Side-chain edits in a minibinder against ribosomal protein uS9

The target is small ribosomal subunit protein uS9.

Target sequence: MSVAKKHKDTSSFYATGRRKSSVARVWLFPDGKDILINNAKMDQYLPRENHRMLVREPLEVTNTVDRFGVKALVKGGGLSGQTGAVQLGISRALVSFDQEFRSILRKNGLLTRDPRKKERKKYGRKKARRSYQYTKR

Starting binder sequence: DEDEDESEEELEELYEMIRERYRNVREALREAEEKGASEETIETLRRRVRRIRRFERQVLRRLERARRRQ

All structures and binding outcomes described here are computed, and none has been measured.

With A28V, the hold of the binder on the target is predicted to tighten greatly. A28, in the binder's first helix, only grazes target N108, whereas valine packs against both K107 and N108 of the target. Its extra methyl groups probably span a gap that alanine leaves open. This mutant becomes the parent, the design on which further edits are made.

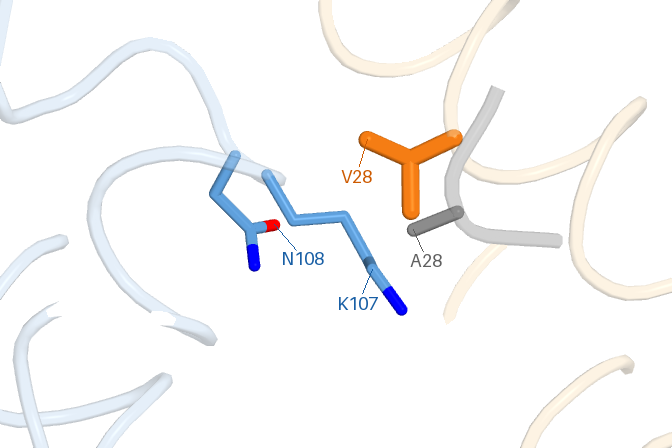
A28V beside target K107 and N108, with the old side chain in gray, the new one in orange and target residues in blue. Here and below, any dashes link polar atoms that lie close in one sampled model; the discussion ignores those that don't recur across predictions.

The E6L/E13L mutant's predicted affinity for the target increases. In the parent, loop residue E6 has no stable partner, while leucine there lies against target R48 and H51. At binder position 13, in the first helix, glutamate and leucine both pack against target K20 and S80. Leucine may suit the nonpolar stems of the target's arginine and lysine, although the gain cannot be assigned to either edit alone. Both are carried forward.

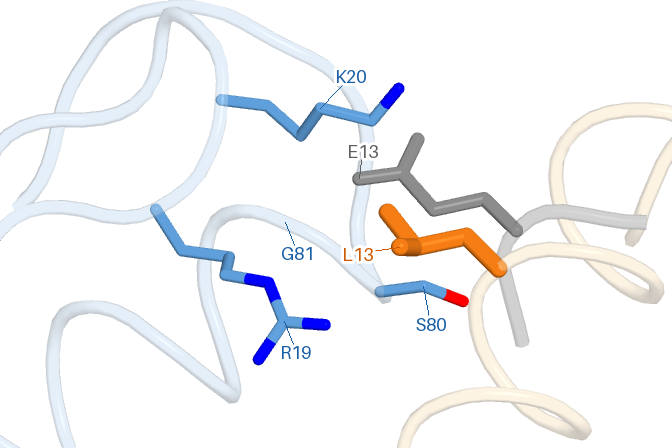
E13L with target R19, K20, S80 and G81.

The binder is changed by D3E/F55T, and what follows for predicted binding is impairment. In the binder's loop, E3 gains a backbone hydrogen bond to target R48. In its second helix, F55 covers target E49, N50 and M53, but threonine reaches only N50 and M53, and binder M17 also loses touch with target T83. A small polar side chain may cover this patch too poorly for the new bond to compensate. The parent is retained.

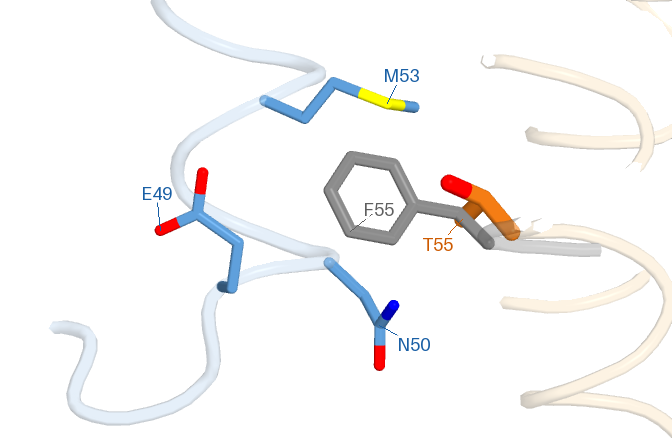
F55T with target E49, N50 and M53.

The F55L/R62W edits are predicted to enhance affinity for the target. Binder L55 keeps the packing against target E49, N50 and M53 and adds a backbone hydrogen bond to N50, so these contacts need no aromatic ring. Farther along the second helix, R62 holds a positive charge near target R48. Tryptophan removes that likely repulsion and rests against both R48 and N50. Binder I18 also gains contact with target M53, and binder R54 forms a salt bridge with target E49. The edits share the credit, and both enter the parent.

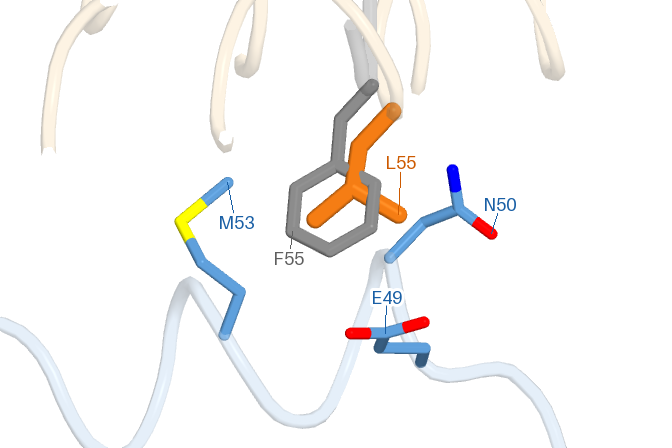
F55L with target E49, N50 and M53.

In the event of S7P/E10D, affinity for the target is expected to stay put. Neither serine nor proline at binder loop position 7 engages the target consistently. E10, in the binder's first helix, packs against target G78 and hydrogen bonds to S80 and to the backbone of L79 and S80. Aspartate preserves this network with a shorter side chain. New contacts from binder L6 to target L79, and from binder R51 to target E49 and M53, bring no evident benefit. Neither edit is kept.

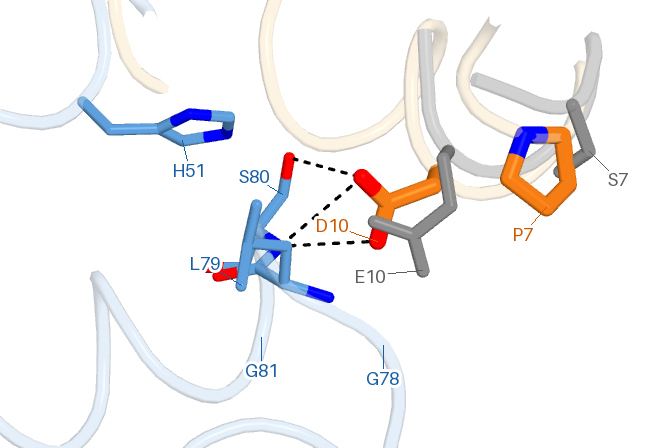
E10D and S7P with target H51, G78, L79, S80 and G81.

With E10D/L29H, the modelled hold of the binder on the target is essentially unchanged. Binder D10 keeps the hydrogen bonds to target S80 but gives up the one to the L79 backbone, while binder L6 picks up target H51 and L79. Position 29, in the binder's first helix, makes no lasting contact as leucine or histidine, which may explain why so different a side chain is tolerated. The parent stands.

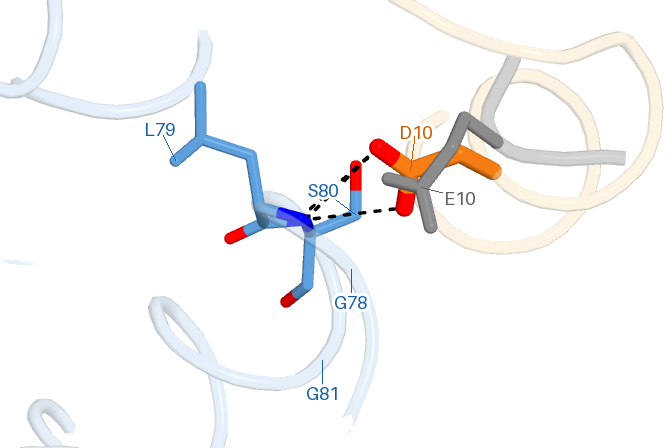
E10D with target G78, L79, S80 and G81.

The E2D/W62R mutant's computed affinity for the target decreases. Binder loop residue E2 only brushes target R48, so aspartate has little to lose there. Returning position 62 to arginine removes the packing against target R48 and N50. Binder I18 also parts from target M53, and binder Q58 loses its hydrogen bond to target N50. Although the edits come together, the contacts suggest that a broad neutral ring suits the neighborhood of R48 better than another positive charge. The mutant is set aside.

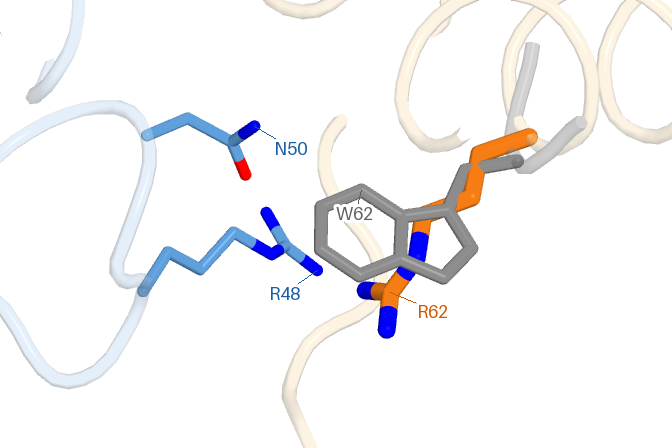
W62R with target R48 and N50.

The binder is changed by L6Q/R51K, and the predicted consequence is weaker binding. Glutamine at binder position 6 still lies against target R48. In the second helix, R51 forms a salt bridge with target E60, whereas the shorter lysine only skims target E49 and M53. The hydrogen bond from binder Q58 to target N50 disappears as well. Either loss, or the greater polarity of glutamine, could contribute. The parent is retained.

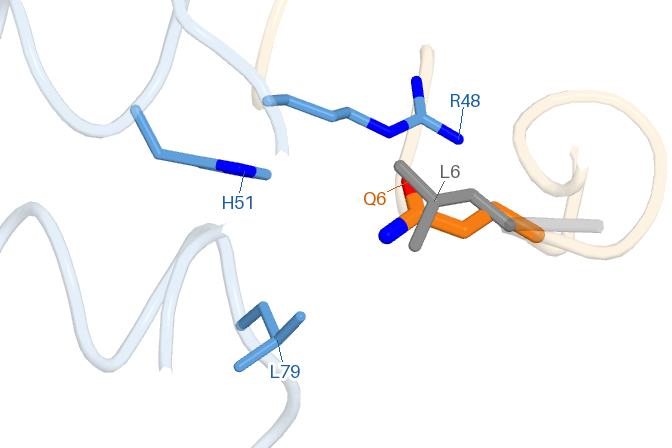
L6Q with target R48, H51 and L79.

The L6R/Q58H edits sharply reduce predicted affinity for the target. Arginine at binder position 6 abandons leucine's contact with target R48, plausibly because like charges repel. Histidine at position 58, in the second helix, does not replace glutamine's hydrogen bond to target N50. The changes spread to the first helix: binder M17 loses target R19 and binder I18 loses target N50 and M53, although binder E10 gains packing against target S80. Neither edit is carried forward.

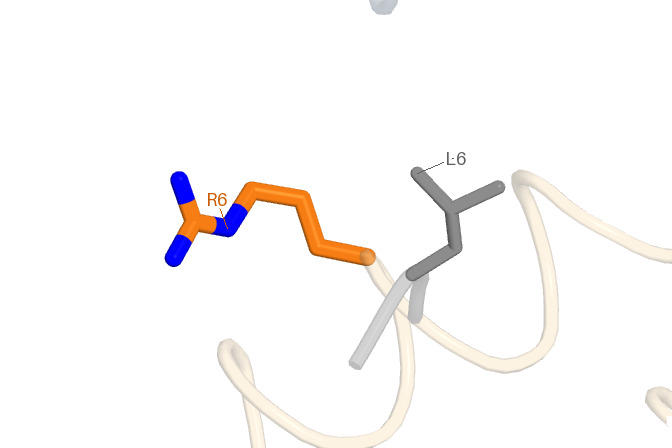
L6R, with the parent laid onto the mutant's pose and no target residue near enough to be drawn.

In the event of L6E/I18L, predicted affinity stays about where it is. Glutamate at binder position 6 has no persistent contact with target R48. In the first helix, L18 keeps isoleucine's packing against target N50 and L54 but misses M53. The salt bridge between binder R51 and target E60 also goes. Unless the edits offset each other, these lost contacts are dispensable, and position 6 does not strictly need leucine. The parent stays as it is.

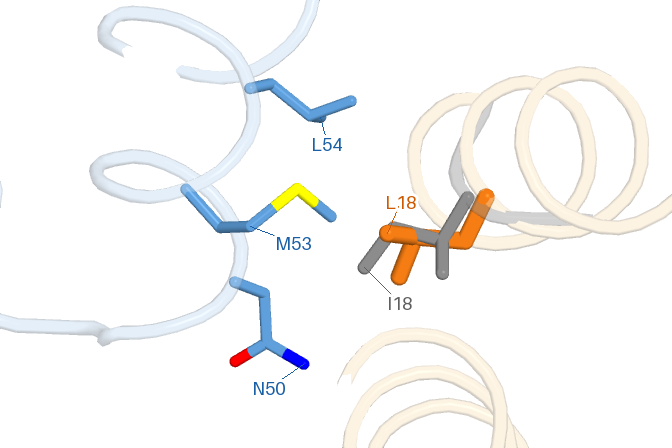
I18L with target N50, M53 and L54.

With E10D/R51Y, the binder is predicted to hold the target about as firmly as before. Binder D10 remains hydrogen bonded to target S80 but releases G78 and L79, and binder L6 now touches L79. Tyrosine at binder position 51 trades the salt bridge with target E60 for a hydrogen bond to E49 and packing against E49 and M53. The trade appears even, so a positive charge is not required here. The edits are not adopted.

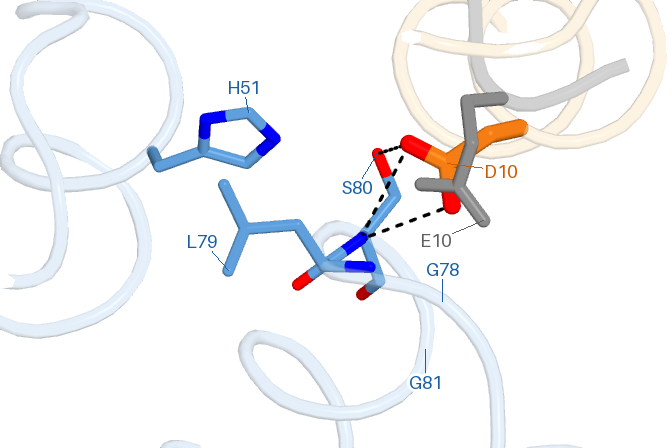
E10D with target H51, G78, L79, S80 and G81.

The L14A/I18V mutant's predicted affinity for the target falls steeply. In the parent's first helix, L14 packs against target N50 and H51, and I18, one turn away, against target N50, M53 and L54. The mutant cannot be placed reliably on the target, so its contacts are unknown. Both edits remove carbon from the same helical face, and a reasonable inference is that this face needs nonpolar bulk to fit the target's helix. The parent keeps both larger residues.

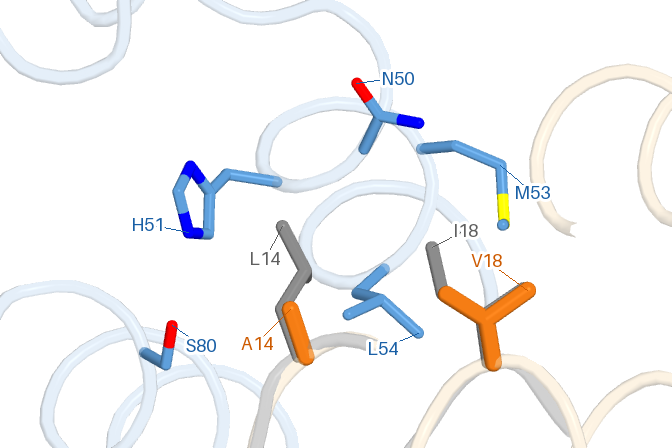
L14A and I18V, with the mutant laid onto the parent's pose beside target N50, H51, M53, L54 and S80.

The binder is changed by E10D/V25A, with no net effect on modelled binding. Binder D10 retains target G78 and S80 without the bond to L79, which binder L6 again contacts. V25, in the binder's first helix, scarcely reaches target E57, and alanine loses even that. Trimming a nonpolar side chain seems to cost little when it is so loosely engaged. The parent is unchanged.

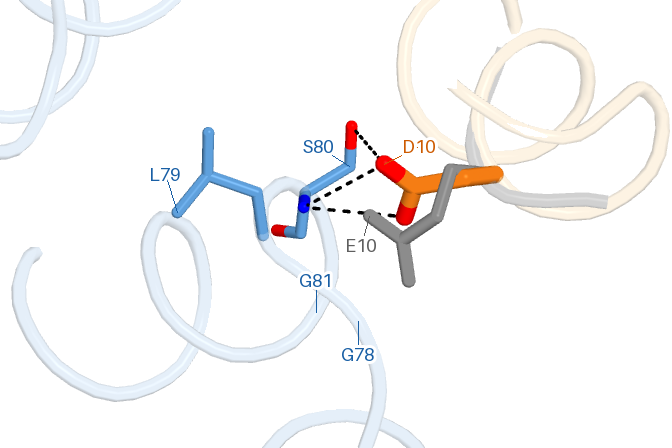
E10D with target G78, L79, S80 and G81, the parent laid onto the mutant's pose.

The E10D edit alone is predicted to be neutral with respect to affinity. Aspartate packs against target G78 and S80 and keeps the hydrogen bonds to S80, losing the one to the L79 backbone. With the edit isolated, either acidic side chain appears to serve, probably because both offer a carboxylate to the serine and backbone at the start of a target helix. The parent keeps E10.

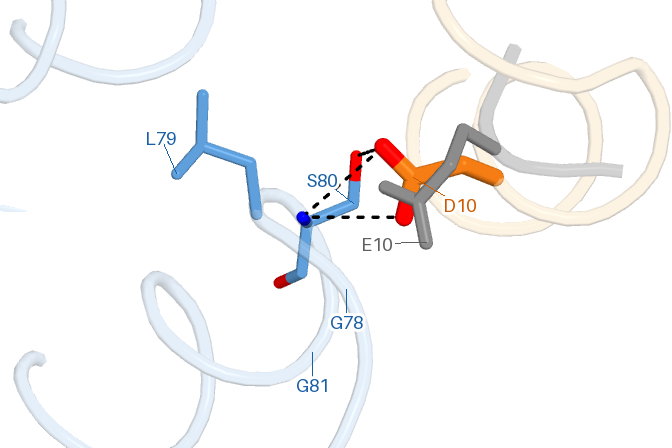
E10D beside target G78, L79, S80 and G81.

In the event of E16K, affinity for the target is expected to drop greatly. E16, in the binder's first helix, makes only glancing contact with target R19, and the mutant has no trustworthy bound arrangement. The contacts do not explain so large an effect. One possibility is electrostatic: reversing a charge near the target's R19 and K20 could turn attraction into repulsion without any close packing. The edit is dropped.

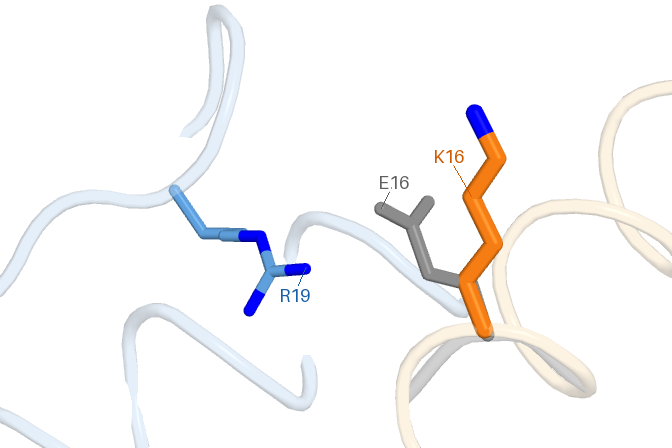
E16K, with the mutant laid onto the parent's pose beside target R19.

With D1F, the computed hold of the binder on the target is much the same. Neither aspartate nor phenylalanine at the tip of the binder's loop settles against the target, and a large nonpolar group presumably adds little without a surface to cover. The parent is retained.

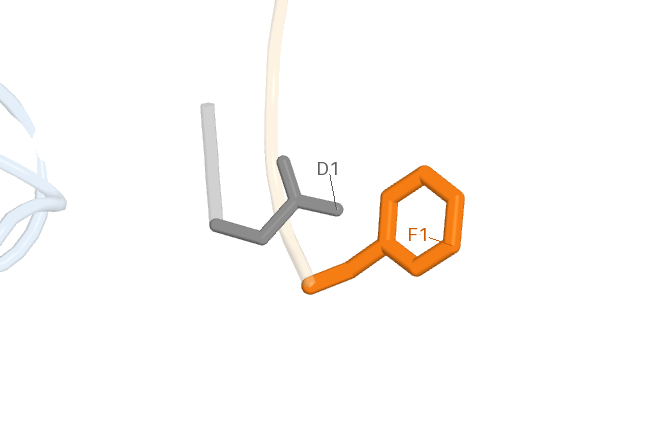
D1F, with the parent laid onto the mutant's pose and no target residue near enough to be drawn.

The best design overall carries E6L/E13L/A28V/F55L/R62W. It is predicted to bind far better than the starting binder, and its interface is modelled with confidence.

Final binder sequence: DEDEDLSEEELELLYEMIRERYRNVREVLREAEEKGASEETIETLRRRVRRIRRLERQVLRWLERARRRQ

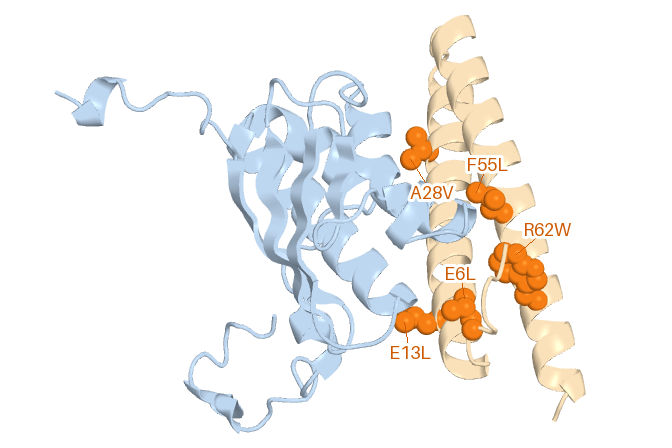
The whole final complex, with the target in pale blue, the binder in pale orange and side chains that differ from the start as orange spheres.

The predictions favor a binder that covers the target's stretch from R48 to L54 with substantial nonpolar side chains. L14 and I18 supply these from the binder's first helix, with leucine tolerated at 18, and I52, L55, V59 and W62 from the second. Binder L13 and M17 extend the packing to target R19, K20 and S80. Valine is strongly favored over alanine at binder position 28, although its contact with target K107 and N108 is not among the steady contacts of the final model.

The favored polar groups are glutamate or aspartate at binder position 10 for target S80, glutamate at 16 near target R19, and probably glutamine at 58, whose bond to target N50 is missing in several mutants predicted to be weaker. Binder R21 and R48 pair with target E57, though neither is tested by an edit. Binder positions 1, 7, 25 and 29 accept the replacements tried, and 51 accepts tyrosine.

The predictions disfavor shrinking binder positions 14 and 18 together and, less certainly, placing a small polar residue at 55. They also argue against new positive charge near the target's arginines: directly for lysine at binder position 16, and from paired edits for arginine at 6 or 62.